# A minibinder on the loop-rich face of a bacterial cytidine deaminase

The surface covered by this 66-residue minibinder was made mostly of loops, in which tyrosines, a proline and a valine lay among polar side chains and accessible backbone, with a phenylalanine on an adjoining helix. It belonged to a bacterial cytidine deaminase. All structures and binding effects described here were computed rather than measured, and they may be mistaken.

Target sequence: MASEFEELWRTAWQVRANAYVPYSNYPVGAALLSSDGKFWSGCNVENVSFGLTMCAERNAIFQMVAGGSQSIRSVVLATKDGATPCGACRQVLAEFAESPDMVIVCGSEDGQYSEFTMEALFPDGFSSQAVGRTDDPAGESY

Starting binder: QPQRPPSDAAIIRFGYELMQEMASEPLSERMRRLRRNFYEAYAAGDTRAALRYAQEFIQDAKYYIQ

The binder's N-terminal loop ran along target residues Ala19 to Tyr23. Its first helix covered the target's Tyr23 and Glu46 to Phe50, while its third helix and C-terminus met the target's Ser24, Tyr26, Phe50 and Thr84. Each variant was compared with the parent sequence, meaning the best design up to that point. Mutations always refer to the binder.

## Helix 1 and the target's Phe50 patch

Glu17→Lys with Ile58→Asp was predicted to weaken binding greatly. Binder Glu17 had hydrogen-bonded to target Ser49 and the backbone of Phe50, and binder Ile58 had rested against target Ser24. The variant could not be placed reliably on the target. Lysine cannot accept hydrogen bonds as glutamate does, and aspartate offers little nonpolar surface, so either mutation could have been responsible.

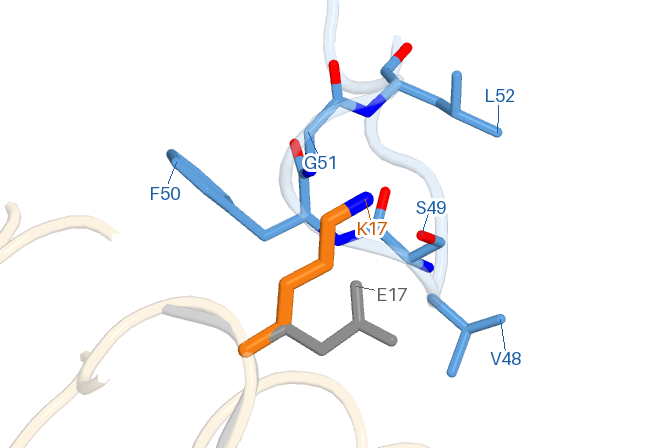
Glu17→Lys overlaid on the parent's pose near target Ser49 and Phe50, with the old side chain gray, the new one orange and target residues blue. Each close-up shows one of several predicted models, with close polar atoms joined by dashes; the discussion ignores those that don't recur across predictions.

With Phe14→Met alone, predicted affinity decreased. The binder's phenylalanine had lain against target Tyr23, Glu46, Asn47, Val48 and Phe50, and methionine no longer reached Glu46 or Asn47. New contacts from binder Tyr63 to target Asp81 and Ala83 did not compensate. A broad ring apparently filled this site better than a slender, flexible chain.

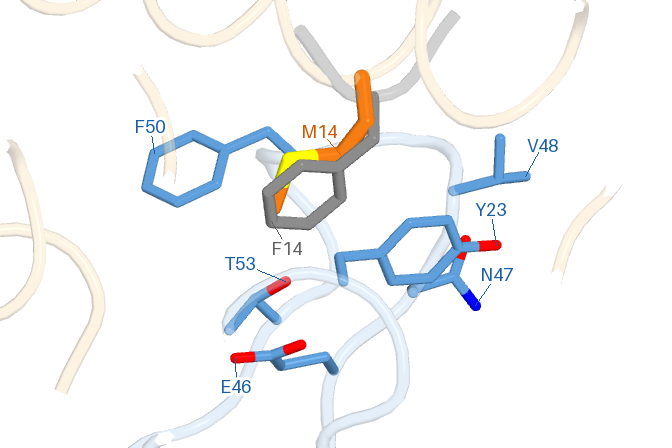
Phe14→Met among target Tyr23, Glu46, Asn47, Val48 and Phe50.

Pro6→Lys and Leu18→Asp together were predicted to diminish binding sharply. Binder Pro6 had sat against target Pro22 and Tyr23, and binder Leu18 against target Phe50. No dependable binding arrangement emerged. Both mutations put a charge where a nonpolar side chain had met a ring, a plausible cost in either place.

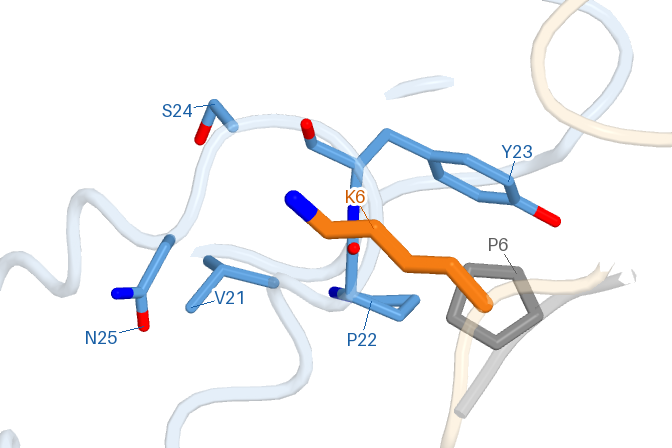
Pro6→Lys overlaid on the parent's pose beside target Pro22 and Tyr23.

The modelled interaction also got much weaker with Leu18→Lys and Tyr63→Leu. Binder Tyr63 had only grazed target Cys86, whereas Leu18 had helped cover target Phe50, and the variant's placement was uncertain. Both charges had now fared badly at position 18, suggesting a need for a hydrophobic residue, although neither was tested alone.

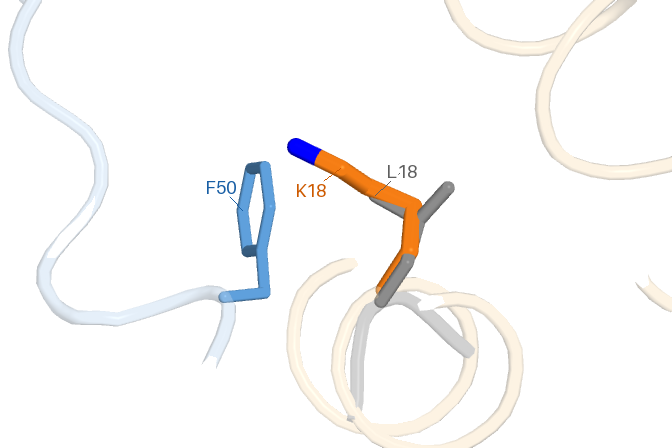
Leu18→Lys overlaid on the parent's pose next to target Phe50.

## The target's Tyr26 and Val48 surfaces

Lys62→Asp was predicted to weaken binding. The aspartate still touched target Tyr26, but hydrogen bonds disappeared elsewhere, from binder Gln3 to the target's Val21 backbone and from binder Gln59 to its Ser24 backbone. A short, acidic side chain may have seated the binder less well than the long, basic lysine.

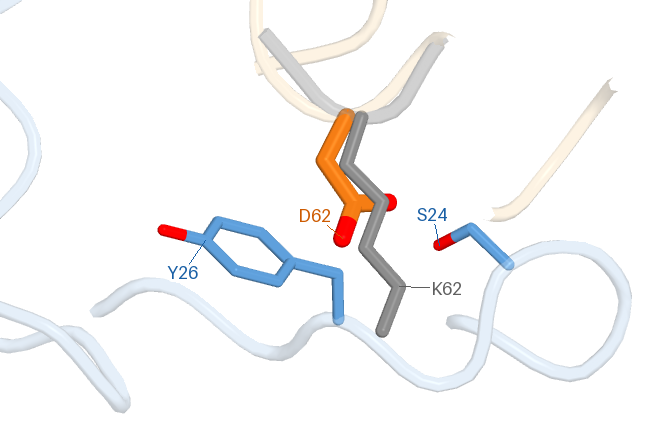
Lys62→Asp beside target Ser24 and Tyr26.

Predicted affinity fell when Arg13→Leu was combined with Gln59→Leu. Binder Leu13 kept the contact with target Val48, but Leu59 gave up the hydrogen bond to the target's Ser24 backbone and made no lasting contact. Binder Glu17, though unchanged, lost its hydrogen bonds to target Ser49 and Phe50 and leaned on Phe50 instead. That indirect disturbance may have been the main cost.

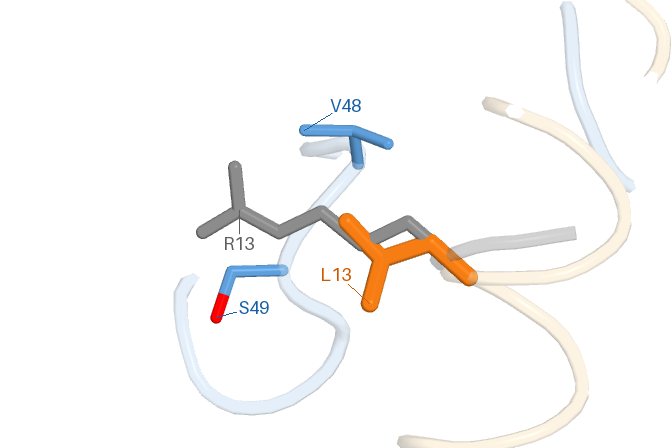
Arg13→Leu near target Val48 and Ser49.

For Ala10→Val with Arg13→Ser, the predicted loss of affinity was large. Binder Ala10 had brushed target Tyr23 and Val48, and Arg13 had lain along Val48. The model found no convincing fit for the variant. Valine may have crowded the interface, or serine may have been too short to cover Val48, and both residues favor helices less than those they replaced.

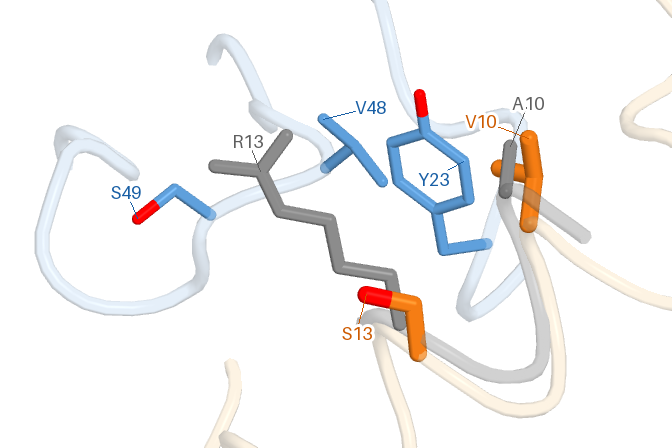
Ala10→Val and Arg13→Ser by target Tyr23, Val48 and Ser49.

Gln3→Tyr plus Glu17→Leu was predicted to diminish binding. Binder Tyr3 spread over target Tyr20, Val21 and Pro22, keeping glutamine's hydrogen bond to the Val21 backbone but losing the one to Ala19. Binder Leu17 still touched target Ser49 but could not hydrogen-bond to it or to Phe50. The extra nonpolar contact seemed a poor exchange for these polar ones.

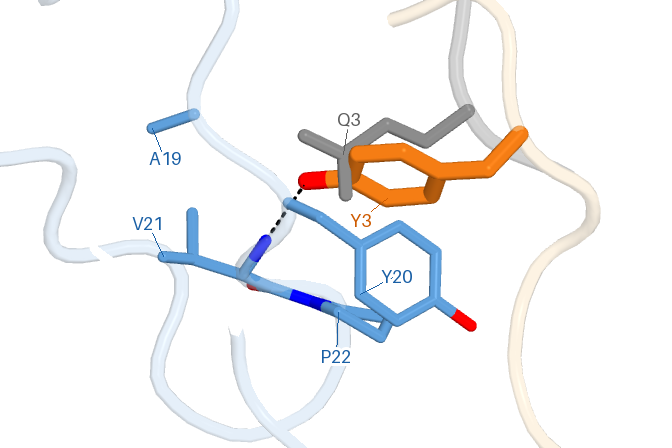
Gln3→Tyr along target Ala19, Tyr20, Val21 and Pro22.

Phe14→Leu with Glu17→Trp made the modelled interaction far weaker. The pair removed both the binder's ring between target Tyr23 and Phe50 and its carboxylate at target Ser49, and the resulting complex was too uncertain to interpret. Leucine may have underfilled the first site while tryptophan overfilled the second.

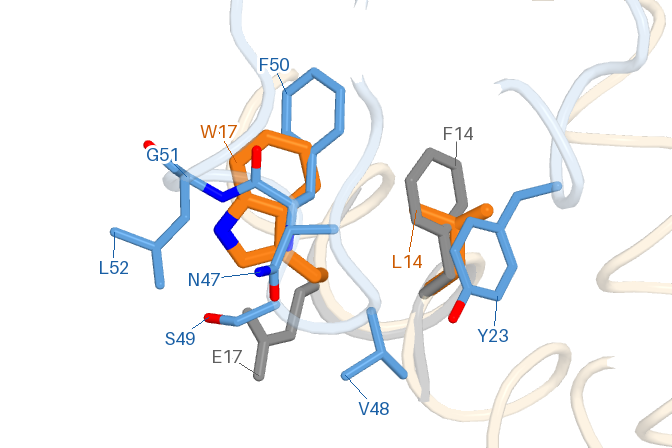
Phe14→Leu and Glu17→Trp overlaid on the parent's pose near target Tyr23, Val48, Ser49 and Phe50.

## The N-terminal loop and the target's Asp81 edge

Gln3→Arg with Gln59→Met left predicted affinity essentially unchanged. Binder Arg3 stayed against target Tyr20 without the hydrogen bonds to the Ala19 and Val21 backbone, and Met59 had no persistent target contact. The hydrogen bonds of both glutamines therefore appeared dispensable. With no gain, the parent sequence was retained.

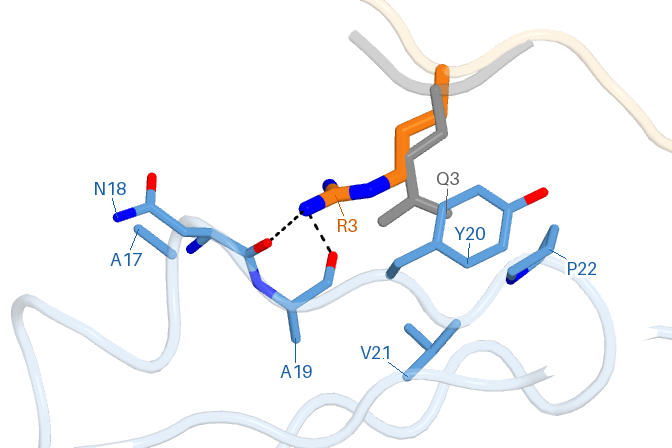
Gln3→Arg near target Ala19, Tyr20, Val21 and Pro22.

Gln59→Leu, now paired with Lys62→Arg, also made little difference to predicted binding. Binder Leu59 only skimmed target Ser24, while Arg62 kept the Tyr26 contact and added a salt bridge to target Asp81. The gain may have offset the lost hydrogen bond, or both may have been minor. The nearby Asp81 also offered a possible reason why aspartate had fared poorly at binder position 62. Neither mutation was kept.

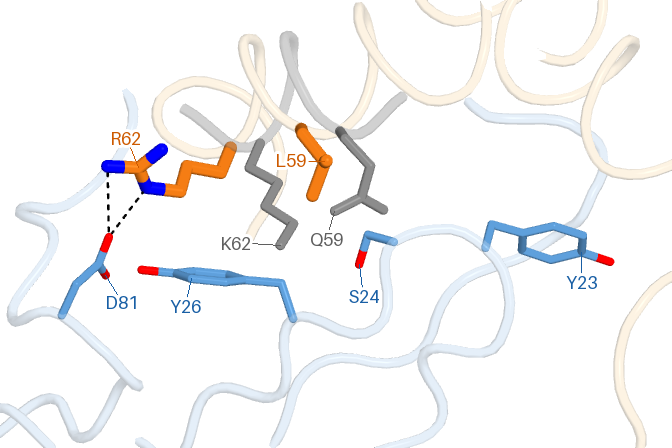
Lys62→Arg and Gln59→Leu by target Ser24, Tyr26 and Asp81.

Gln3→Asn was predicted to boost binding. Shorter by one methylene, the binder's asparagine preserved the hydrogen bonds to the target's Ala19 and Val21 backbone and the contact with Tyr20, and it also met Pro22. The compact amide probably let the two loops fit more snugly. This variant became the parent sequence.

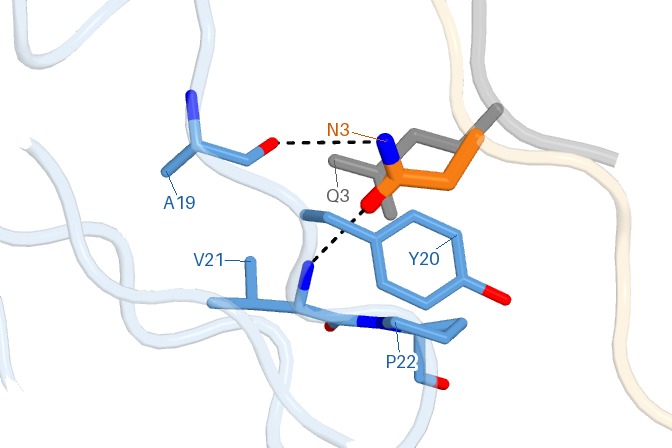
Gln3→Asn against target Ala19, Tyr20, Val21 and Pro22.

On that background, predicted affinity increased with Pro5→Lys and Tyr63→His. Binder position 5 made no regular target contact before or after. Position 63 went from a glancing touch on target Cys86 to lying against Tyr26 and Ala83, with a hydrogen bond to Asp81. A small ring able to donate a hydrogen bond suits such a mixed surface, making histidine the likelier contributor, though it was not isolated. Both mutations were carried forward.

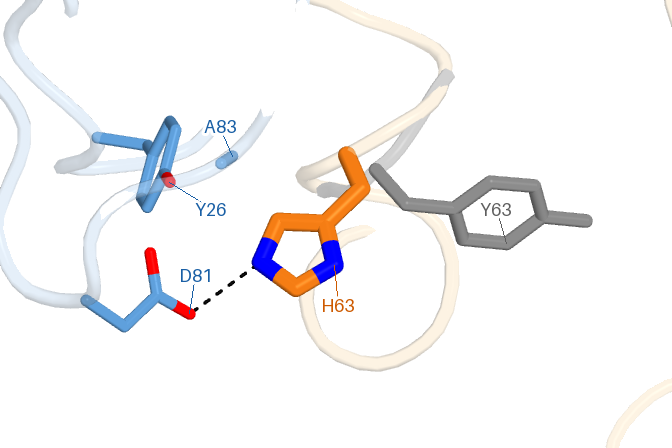
Tyr63→His among target Tyr26, Asp81 and Ala83.

## The chain ends and the helical faces

The combination of Arg4→Gln and Gln66→Glu was predicted to weaken binding. Binder position 4 remained marginal, losing a light touch on target Tyr20. Binder Glu66 stayed against target Tyr26 and hydrogen-bonded to the backbone of Cys86 in place of Thr84, but its carboxylate came close to target Glu57. Repulsion between the two acids was a likely cause.

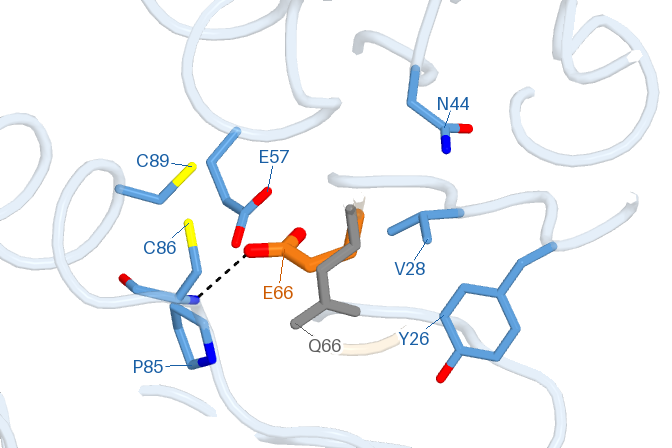
Gln66→Glu near target Tyr26, Glu57 and Cys86.

Arg13→Gln with Glu21→Asp was predicted to strengthen binding. Binder Gln13 touched target Val48 as arginine had, and Asp21 touched target Phe50 as glutamate had. The contacts did not explain the gain or show which mutation supplied it. Both entered the parent sequence.

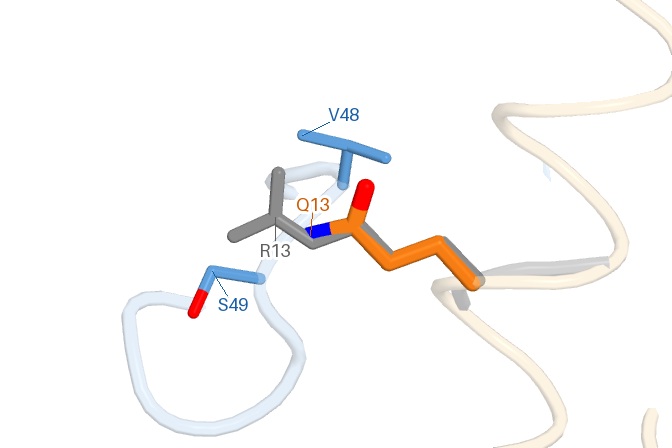
Arg13→Gln beside target Val48 and Ser49.

The modelled interaction was about as strong after Arg4→Pro. The binder's arginine had only brushed target Tyr20 and Pro22, and proline settled more fully against Tyr20. This peripheral position seemed to contribute little either way, and Arg4 stayed.

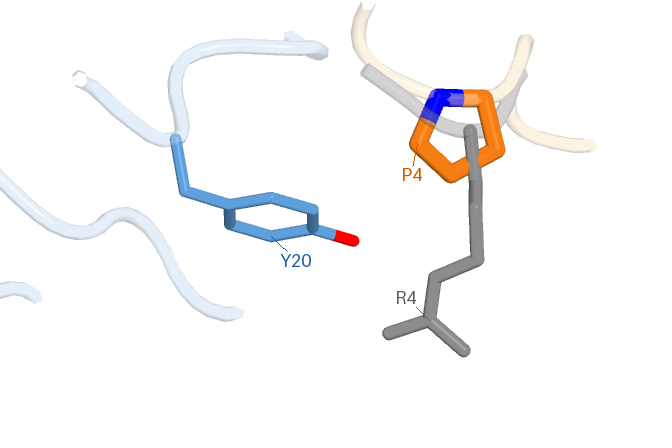
Arg4→Pro next to target Tyr20.

Tyr64→Gln was predicted to diminish binding. The binder's tyrosine had pressed against target Phe50, whereas glutamine left it and made only faint contact with target Cys86. Neighboring binder Ile65 also lost touch with target Ser24. The ring probably both covered Phe50 and steadied this end of the third helix.

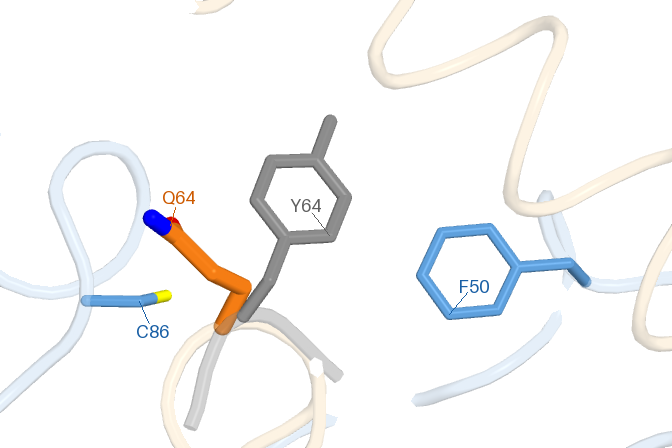
Tyr64→Gln with target Phe50 and Cys86.

With Phe14→Ile and Ile65→Phe, predicted affinity dropped steeply. Like methionine earlier, binder Ile14 held on to target Tyr23, Val48 and Phe50 but missed Glu46 and Asn47. Binder Phe65 kept target Ser24 and Phe50, reached Glu46 and formed a backbone hydrogen bond to Asn44, while binder Gln66 came away from target Tyr26. A ring at position 65 apparently could not replace the one at 14, and may itself have displaced the C-terminus.

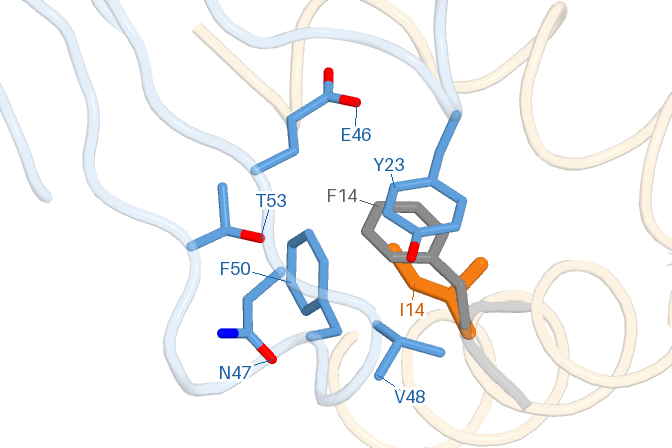
Phe14→Ile among target Tyr23, Glu46, Asn47, Val48 and Phe50.

## The interface as a whole

The best design carried Gln3→Asn, Pro5→Lys, Arg13→Gln, Glu21→Asp and Tyr63→His. It was predicted to bind much more strongly than the starting binder, and its interface was modelled with confidence.

Final binder: QPNRKPSDAAIIQFGYELMQDMASEPLSERMRRLRRNFYEAYAAGDTRAALRYAQEFIQDAKHYIQ

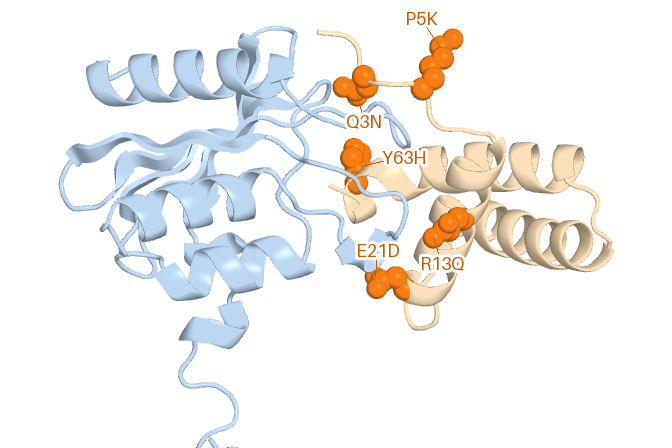
The final complex, with the target pale blue, the binder pale orange and side chains that differ from the start as orange spheres.

The predictions favored aromatic and hydrophobic cover for the target's Tyr23 and Phe50. Binder Phe14 and Tyr64 had the clearest support, since replacing either alone lowered predicted affinity. Leu18 against target Phe50 and the hydrogen bonds from binder Glu17 to target Ser49 and Phe50 also appeared important, though that evidence came from paired mutations. Binder Pro6, Ala10, Ile58 and Ile65 were changed only in pairs that fared poorly, so keeping them was the cautious choice.

Around this core, the predictions favored well-fitted polar residues in the binder: asparagine at 3 along the target's Ala19 to Pro22, histidine at 63 beside target Asp81 (gained together with Lys5), and Gln13 paired with Asp21. Position 62 suited a long, basic side chain and position 66 a neutral amide, while positions 4 and 59 appeared more forgiving. The changes to avoid were nonaromatic residues at binder positions 14 and 64, a charge at 18, loss of the carboxylate at 17, and acids at 62 or 66, near the target's Asp81 and Glu57.